Nanobody design against a bacterial nucleotidyltransferase domain-containing protein

The surface covered by the binder consisted of a helical face and the loops beside it, on a bacterial nucleotidyltransferase domain-containing protein. One end of the helical face offered aromatic and aliphatic side chains for packing, while the other end and the loops were polar and rich in acidic residues. All structures and binding effects described here were predicted by computation, and none was measured in a laboratory.

Target sequence: MIGNEKIKIIKKILVGAFSPYLIYIFGSAVKNRDRGESDIDIAILTDRRVDEYELFILSQKLADILKKEVDLIDLNKASTVFKIQIIKTGKLIYNSNNLKKMYFQMRTMKDYAILNEERQEVIDKIKSRGARI

Starting nanobody (VHH) sequence: QVQLVESGGGLVQAGGSLRLSCAASGSISSIRSMGWYRQAPGKERELVAAINRDGRTVYADSVKGRFTISRDNAKNTVYLQMNSLKPEDTAVYYCNFRGRLTPGGDPIFATYWGKGTPVTVSS

Folding the sequences together gives this model.
């Protein structure tokens, strides 16, 4: 489990840099596997344009401060499948706007439902043609 | 112990090309990112390019379209292809590896820097 002091550092730095309204941690840092060298995976959601160069620089700064590998991800650019994983299994550590959080969740669930309908159409076409030779 | 060995630097005329390489030797269990930084005299060290374990790349604006970072995972080697070189690219170039050591033991997150390879671009 990631400690409260590290969470405070993460929030302070990310809010100052990107003005996110949501910050999640996810992956091994959320699970109860304390090896001391676990990576810290962080996802942010912001209205600000996020430059990948700035994101990389900040991830390296966080890694130096926290003494851990840090992945820092712009959730606006993530796949629908990844967004669903974050909503389901991630730990929300910062939320400055409940309405925007609700819209993010609703939009992601809608997009995921559409994705599943497309997959079902492909599956149905495979079944209707007979899958065996 | 991990050591980084840089090569490919030197003197080149403006408009020319160089290819830097950096090989990691020693026991590395995993690599999270590799990159190139540079430092010109009297200036701060700056990130030039980086490549993450997923293969995603980032570049400084000053080198986009001219420099290409790549990696060879089998050799634990990172490359920087520098094309259309300008006098402003003159600097000492440092490779950087971030990863974990000691497979099967207590994994240690570590950051490694090369000693630097000078690049001079003459007008």
């Amino acid at each position: 489990m990631i400690g409260n002091e590290k969470i405070k550092i993460i929030k302070k730095i990310l809010v100052g840099a990107f003005s996110p309204y949501l910050i999640y941690i996810f992956g091994s840092a959320v699970k109860n596997r304390d090896r001391g060298e676990s990576d810290i995976d962080i996802a942010i959601l912001t209205d600000r344009r996020v430059d990948e160069y700035e994101l990389f620089i900040l991830s390296q700064k966080l890694a130096d401060i926290l003494k851990k590998e840090v992945d820092l991800i712009d959730l606006n650019k993530a796949s629908t499948v990844f967004k669903i994983q974050i909503i389901k299994t991630g730990k929300l550590i910062y939320n400055s706007n409940n309405l925007k959080k609700m819209y993010f969740q609703m939009r992601t669930m809608k997009d995921y439902a559409i994705l599943n309908e497309e997959r079902q159409e492909v599956i149905d076409k495979i079944k209707s043609r007979g899958a065996r030779i | 112990q991990v050591q980084l060995v840089e090569s490919g630097g030197g003197l080149v005329q403006a408009g020319g090309s160089l290819r830097l390489s950096c090989a990691a030797s020693g026991s590395i269990s995993s690599i999270r990112s590799m990159g190139w930084y540079r430092q010109a005299p009297g200036k701060e060290r700056e990130l030039v390019a980086a490549i993450n374990r997923d293969g995603r790349t980032v570049y400084a604006d000053s080198v986009k379209g001219r420099f290409t970072i790549s990696r060879d995972n089998a050799k634990n080697t990172v490359y920087l292809q520098m094309n259309s070189l300008k006098p402003e690219d003159t600097a000492v170039y440092y490779c950087n590896f971030r990863g974990r050591l000691t497979p099967g033991g207590d994994p240690i997150f570590a950051t490694y820097w090369g000693k630097g390879t000078p690049v001079t671009v003459s007008s």

Numbering ran sequentially along each chain, without an antibody scheme. At the start, binder L47 and A60 in the framework, with A50 and V58 in CDR2, covered the hydrophobic patch of target Y53, F56 and I57. Binder arginines R32, R53, R98 and R100 faced the acidic region, and binder F109 lay against target K68 and E69. Each mutant was made from the running best and compared with it.

1. Consider I108S/F109V, which was predicted to leave binding about the same. In CDR3, binder I108 had only grazed target E37, and serine made no lasting contact. Valine at 109 kept the packing on target K68 and E69 and added K67, while binder S33 and P107 gained packing on target F56 and G36, respectively. A smaller side chain apparently could cover this loop, but neither replacement was kept.

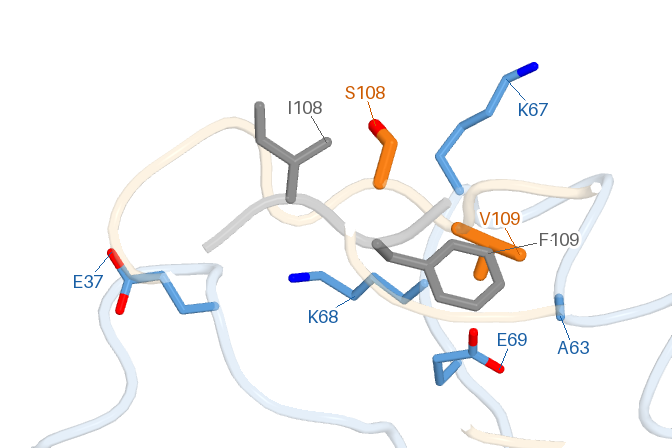
Binder F109V and I108S near target E37, K67, K68 and E69, with old side chains in gray, new ones in orange and target residues in blue. Here and below, any dashes link polar atoms that lie close in one sampled model; a bond that most other predictions lack is treated as absent in the text.

2. Mutant R32K/P107L roughly matched the running best in predicted affinity. Binder R32, in CDR1, had formed salt bridges with target D39 and D71 and packed against E69. Lysine kept the D39 bridge and the E69 packing but lost D71, and binder R53 lost its bridge to target D39. Binder position 107, in CDR3, only brushed target E37 with either side chain. The lost charge pairs seemed dispensable here.

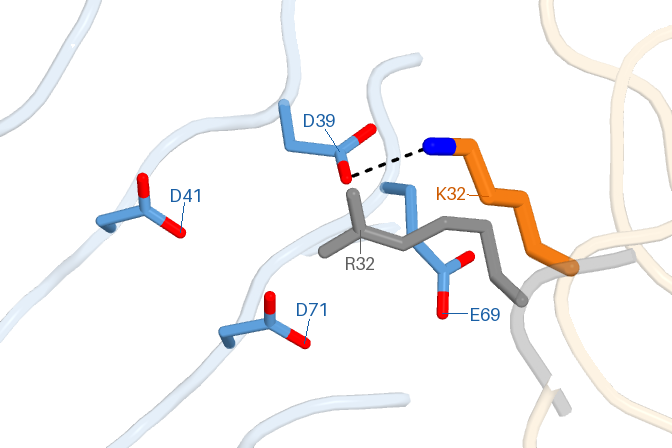
Binder R32K beside target D39, D41, E69 and D71.

3. R98K/F109L was tried, and modelled binding dropped. Binder R98, in CDR3, had packed against and hydrogen-bonded to target Q60 while bridging to D64 and E69. Lysine retained Q60 and D64 but lost E69, and binder R32 lost its bridge to target D71. Leucine at 109 still lay against target K68 and E69. Arginine's broad guanidinium group may have spanned these partners better than lysine's amine, although either replacement could have been responsible.

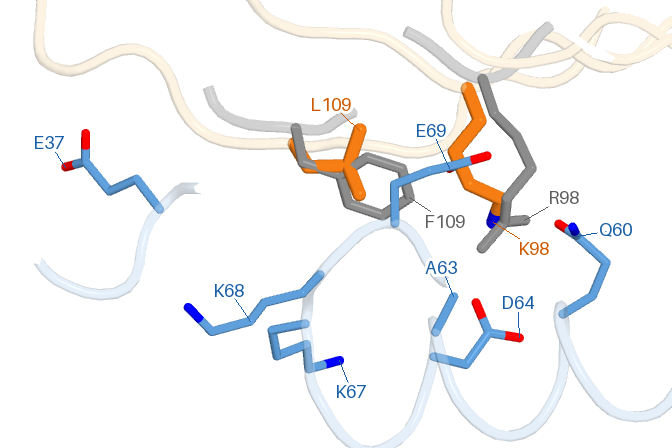
Binder F109L and R98K with target Q60, D64, K68 and E69.

4. Consider S33T/Y59F, which left computed binding essentially unchanged. Threonine, with its extra methyl group, turned a glancing contact between CDR1 and target F56 into packing. Binder position 59, in CDR2, skimmed target Y53 with or without its hydroxyl. Elsewhere, binder R53 lost its bridge to target D39 and binder V58 came off target E52, so gains and losses may have cancelled.

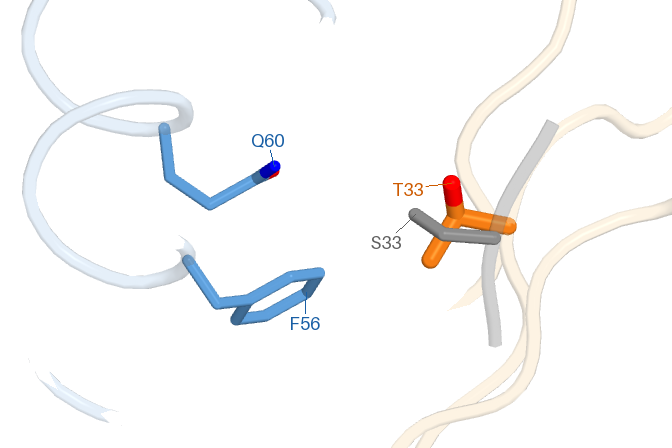
Binder S33T next to target F56 and Q60.

5. Mutant R100E/F109R had lower predicted affinity than the running best. Binder R100, in CDR3, had hydrogen-bonded to the backbone of target E37 and formed a salt bridge with D39, while binder F109 had covered target K68 and E69. The mutant could not be placed reliably, so its contacts were unknown. Repulsion between the new glutamate and the acidic loop was a plausible cause, though the arginine at 109 may have contributed.

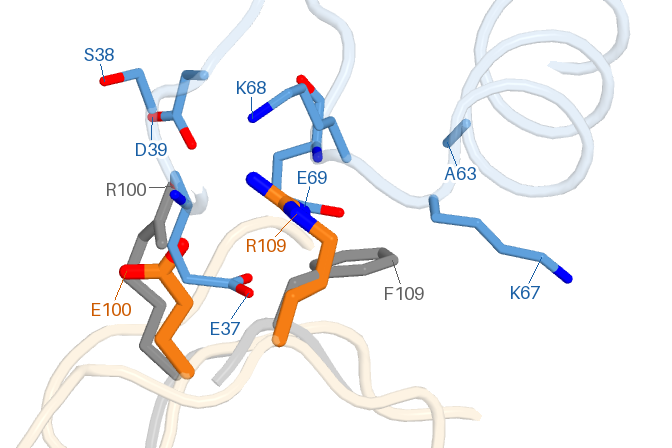
Binder F109R and R100E, overlaid on the earlier design's pose, with target E37, D39, K68 and E69.

6. R32K/A50F was tried, and modelled binding fell sharply, with no dependable bound arrangement. Binder R32 had engaged target D39, E69 and D71, and the small binder A50 had sat directly against target F56. Since lysine at 32 had been tolerated in mutant 2, suspicion fell on position 50, where a phenyl ring probably had too little room.

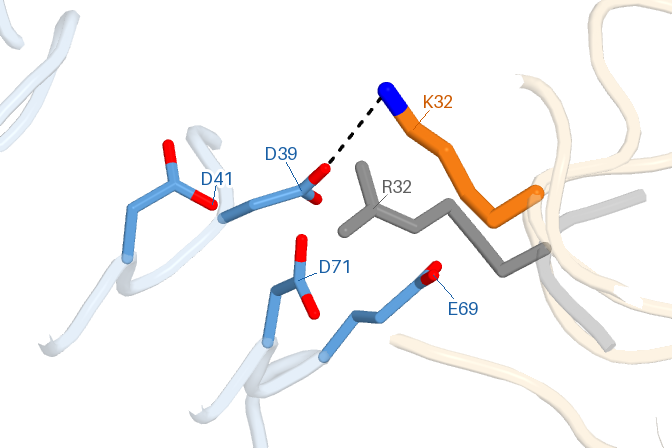
Binder R32K with target D39, D41, E69 and D71.

7. Consider Y59V/R98Y, which was predicted to worsen binding greatly. No trustworthy complex emerged. Binder Y59 had hardly reached target Y53, whereas binder R98 had engaged target Q60, D64 and E69. Tyrosine could not supply arginine's positive charge and brought a rigid ring to a polar site, making it the likelier cause, although an effect of valine on CDR2 could not be excluded.

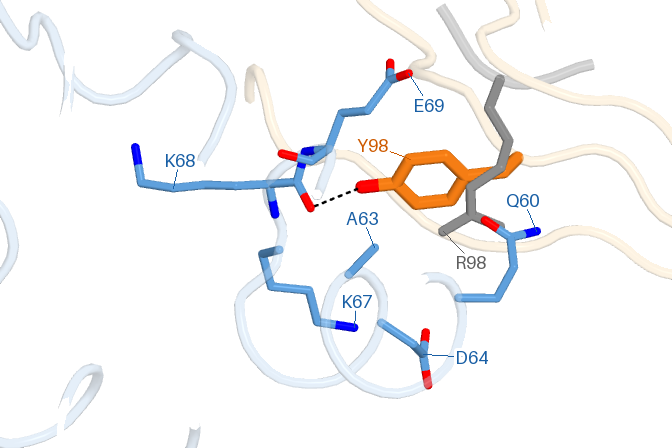
Binder R98Y among target Q60, A63, D64 and E69.

8. Mutant N52D/R100E fell far below the running best in predicted affinity, and its position on the target was uncertain. Binder N52, in CDR2, had only grazed target F56, while binder R100 had held the loop containing target E37 and D39. Both replacements added negative charge to a binder facing an acidic surface. Together with mutant 5, this suggested that glutamate suited position 100 poorly, though it was never tested alone.

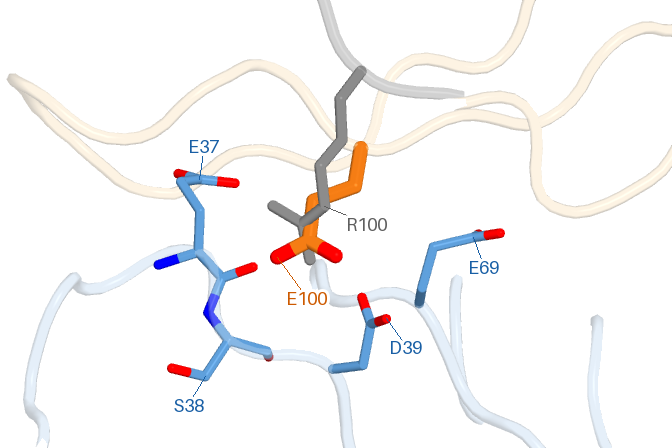
Binder R100E, superimposed on the earlier design's pose, with target E37, S38, D39 and E69.

9. Y59R/R100K was tried, and modelled binding held steady. Lysine at 100 preserved the salt bridge with target D39 while giving up the hydrogen bond and packing at E37. Arginine at 59 remained at the fringe of target Y53. Set beside the glutamate mutants, this suggested that positive charge at 100 mattered more than arginine's exact shape. The starting design remained the running best.

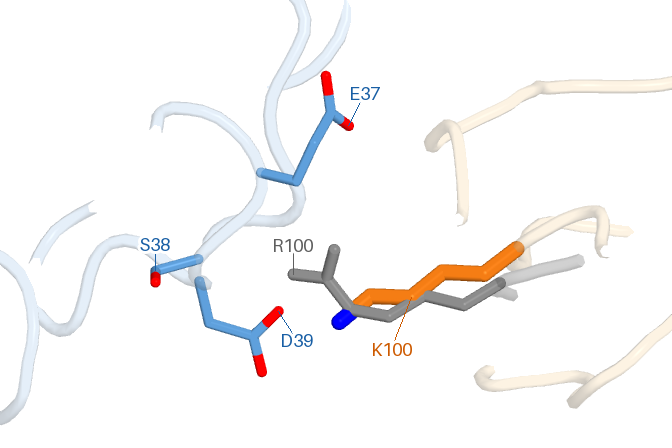
Binder R100K facing target E37, S38 and D39.

10. Consider N52Q/T111N, which was predicted to improve binding. Glutamine, a methylene longer than asparagine, packed against target F56 where its predecessor had scarcely reached, and binder S33 also settled onto that ring. In CDR3, position 111 went from no stable contact to a light touch on target D64. Fuller coverage of target F56 was a reasonable explanation, but neither replacement was isolated. Both were carried forward in the new running best.

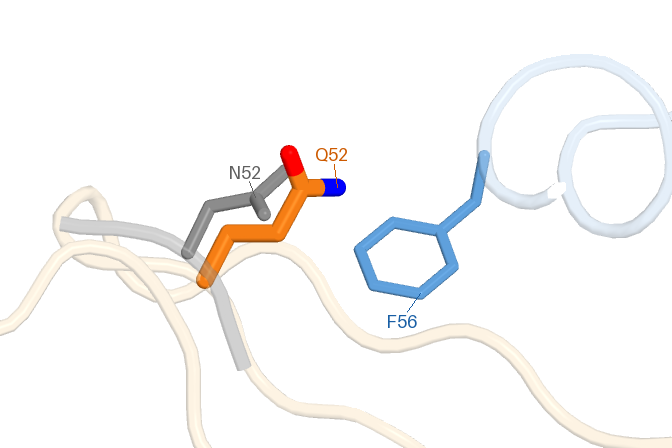
Binder N52Q beside target F56.

11. Mutant R32N/I108Y was about level with the new running best in predicted affinity. Asparagine at 32 lost the salt bridge with target D39 but still lay against E69, and position 108 made no persistent contact before or after. Binder N111 gained a hydrogen bond to target D64, binder P107 and F109 gained packing on target G36 and K67, respectively, and binder V58 left target E52. Position 32 apparently did not require a charge. The mutant was not kept.

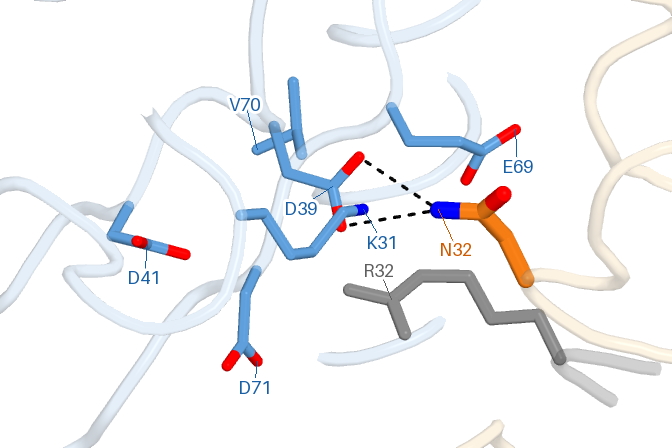
Binder R32N near target D39, E69, V70 and D71.

12. V58N/P107I was tried, and computed binding dropped. In the running best, binder V58 had rested against target E52, Y53 and F56, but asparagine kept only F56. Binder S33 also lost its packing on that ring. New packing by binder I107 on target E37 and binder F109 on target K67 did not make up the difference. A polar amide probably suited the aromatic patch less well than valine did.

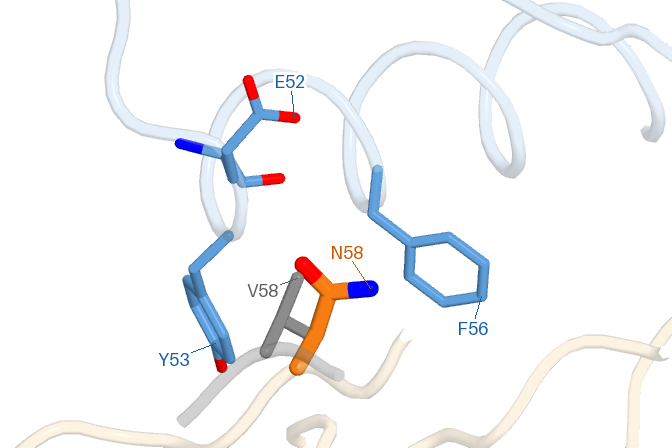
Binder V58N with target E52, Y53 and F56.

13. Consider R98K/A110S, which worsened predicted binding. In this background, arginine and lysine at 98 both packed against and hydrogen-bonded to target Q60, and CDR3 position 110 had no steady partner with either side chain. The contacts therefore did not explain the loss. Still, both mutants containing R98K had fared worse, which hinted at a preference for arginine.

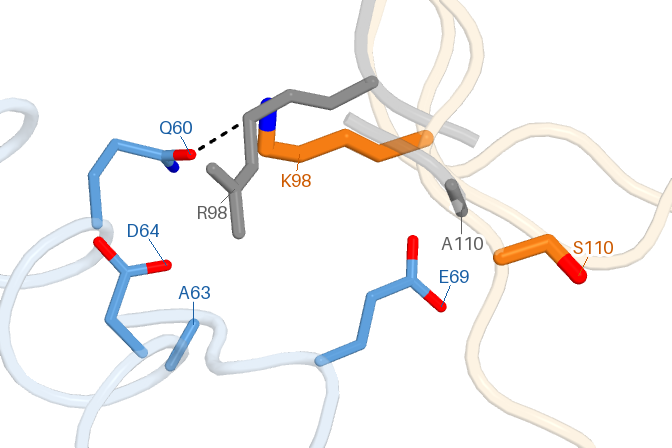
Binder R98K and A110S with target Q60, A63, D64 and E69.

14. Mutant R53Y/A110E had about the same predicted affinity as the running best. Binder R53, in CDR2, by now only brushed target D39, and tyrosine instead hydrogen-bonded to target D71. Position 110 still made no lasting contact, perhaps explaining why an acid was tolerated there. Binder F109 gained packing on target K67 and binder N111 a hydrogen bond to target D64, while binder V58 lost target Y53. These exchanges brought no net benefit, and the mutant was set aside.

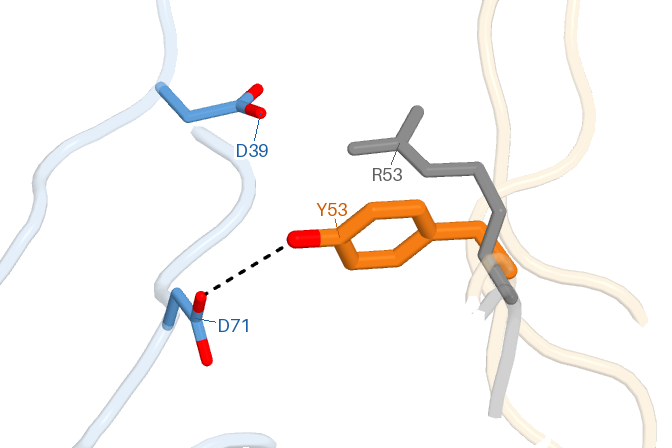
Binder R53Y near target D39 and D71.

15. R32Y/R56S was tried, and modelled binding rose. Tyrosine at 32 exchanged the salt bridge with target D39 for a hydrogen bond and packing, while staying against E69. In CDR2, binder R56 had bridged to target D71, and serine found no regular partner. Binder F109 added target K67, and binder N111 hydrogen-bonded to target D64, but both contacts had also appeared in neutral mutants. Tyrosine's broad ring and polar tip may have fitted the acidic loops well, though R56S could have shared the credit. This mutant became the running best.

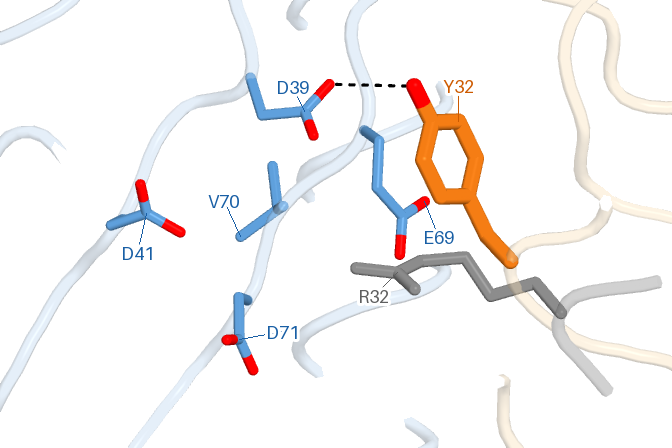
Binder R32Y among target D39, E69, V70 and D71.

16. Consider Y32L/A50V, which was predicted to weaken binding severely. Leucine at 32 kept target E69 but lost the hydrogen bond and packing at D39. Valine at 50 still met target F56, yet binder V58 lost its hold on that ring, suggesting crowding, as with the earlier A50F. A new salt bridge from binder R100 to target E69 did not compensate.

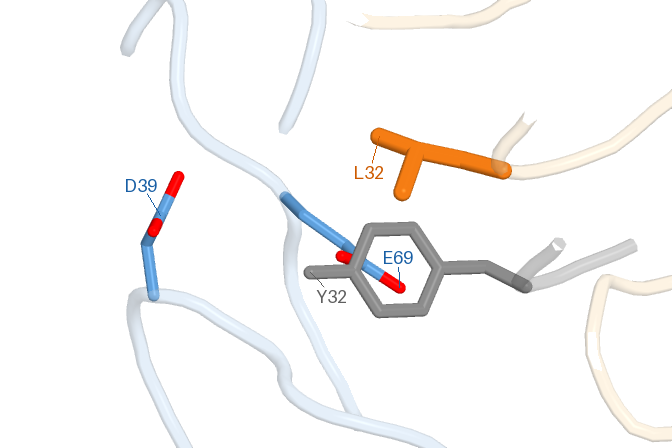
Binder Y32L beside target D39 and E69.

17. Mutant Y32L/F109L had far lower predicted affinity than the running best. Leucine at 32 again kept only target E69. Binder F109 had spread across target A63, K67, K68 and E69, whereas leucine reached only K68. Binder N111 lost its hydrogen bond to target D64, while binder R53 gained packing on target D34. Losing both rings probably thinned the packing on this side. Loss of target D39 alone seemed an incomplete explanation, because asparagine at 32 had been tolerated without that contact.

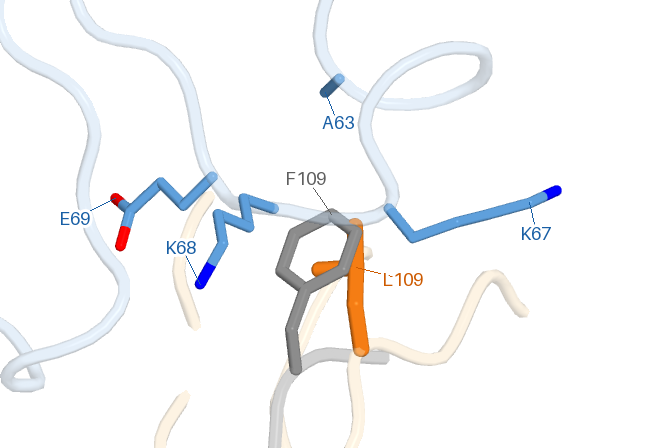
Binder F109L with target A63, K67, K68 and E69.

18. Y59F/F109Y was tried, and modelled binding rose. Tyrosine at 109 kept target A63, K67 and K68, gave up E69, and added packing and a hydrogen bond at D64. Binder Y32 traded its hydrogen bond to target D39 for one to the backbone of target V70, and gained packing on target A63 and V70. Position 59 still only skimmed target Y53. Because Y59F had earlier appeared in a neutral mutant, the new hydroxyl at 109 was the likelier source of the gain. Both replacements were kept.

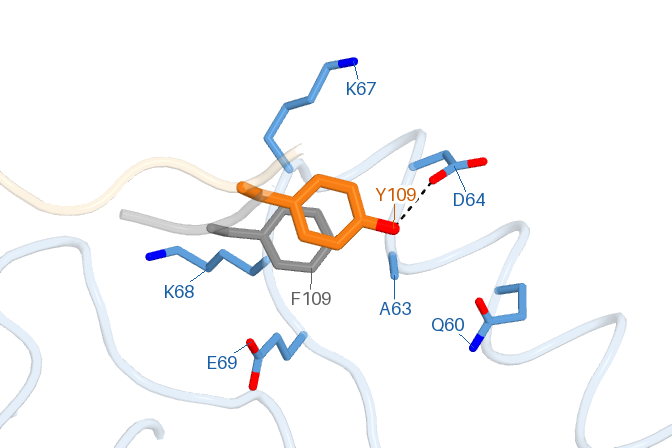
Binder F109Y near target A63, D64, K67 and K68.

The best design overall was mutant 18, which carried R32Y/N52Q/R56S/Y59F/F109Y/T111N. It was predicted to bind far better than the starting nanobody, and its interface was modelled with confidence.

Final nanobody sequence: QVQLVESGGGLVQAGGSLRLSCAASGSISSIYSMGWYRQAPGKERELVAAIQRDGSTVFADSVKGRFTISRDNAKNTVYLQMNSLKPEDTAVYYCNFRGRLTPGGDPIYANYWGKGTPVTVSS

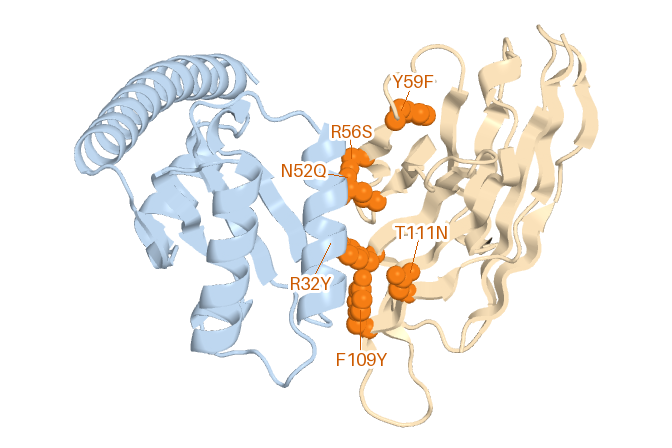
The whole final complex, with the target in pale blue, the binder in pale orange and the side chains that differ from the start as orange spheres.

On the hydrophobic patch, the predictions favored close coverage without crowding. Binder L47 packed against target Y53, F56 and I57 and made a backbone hydrogen bond to Y53, which binder A60 and V58 also covered. Around target F56, the favored binder residues were a small alanine at 50, glutamine at 52, a nonpolar valine at 58 and a small hydroxyl-bearing residue at 33.

On the polar side, the predictions favored well-placed positive charges together with aromatic hydrogen-bond donors. Arginine at binder 98 engaged target Q60 and D64, and a basic residue at binder 100 paired with target D39. Tyrosines at binder 32 and 109 combined packing with hydrogen bonds to the target's V70 backbone and D64, respectively. Binder N111 added a hydrogen bond to target D64, and binder S30, R53 and R100 gathered around target E69.

The predictions disfavored mutants with larger residues at binder 50, asparagine at 58, lysine or tyrosine at 98, glutamate at 100, leucine at 32, and leucine or arginine at 109. Because replacements always came in pairs, each of these single-position preferences remained an inference.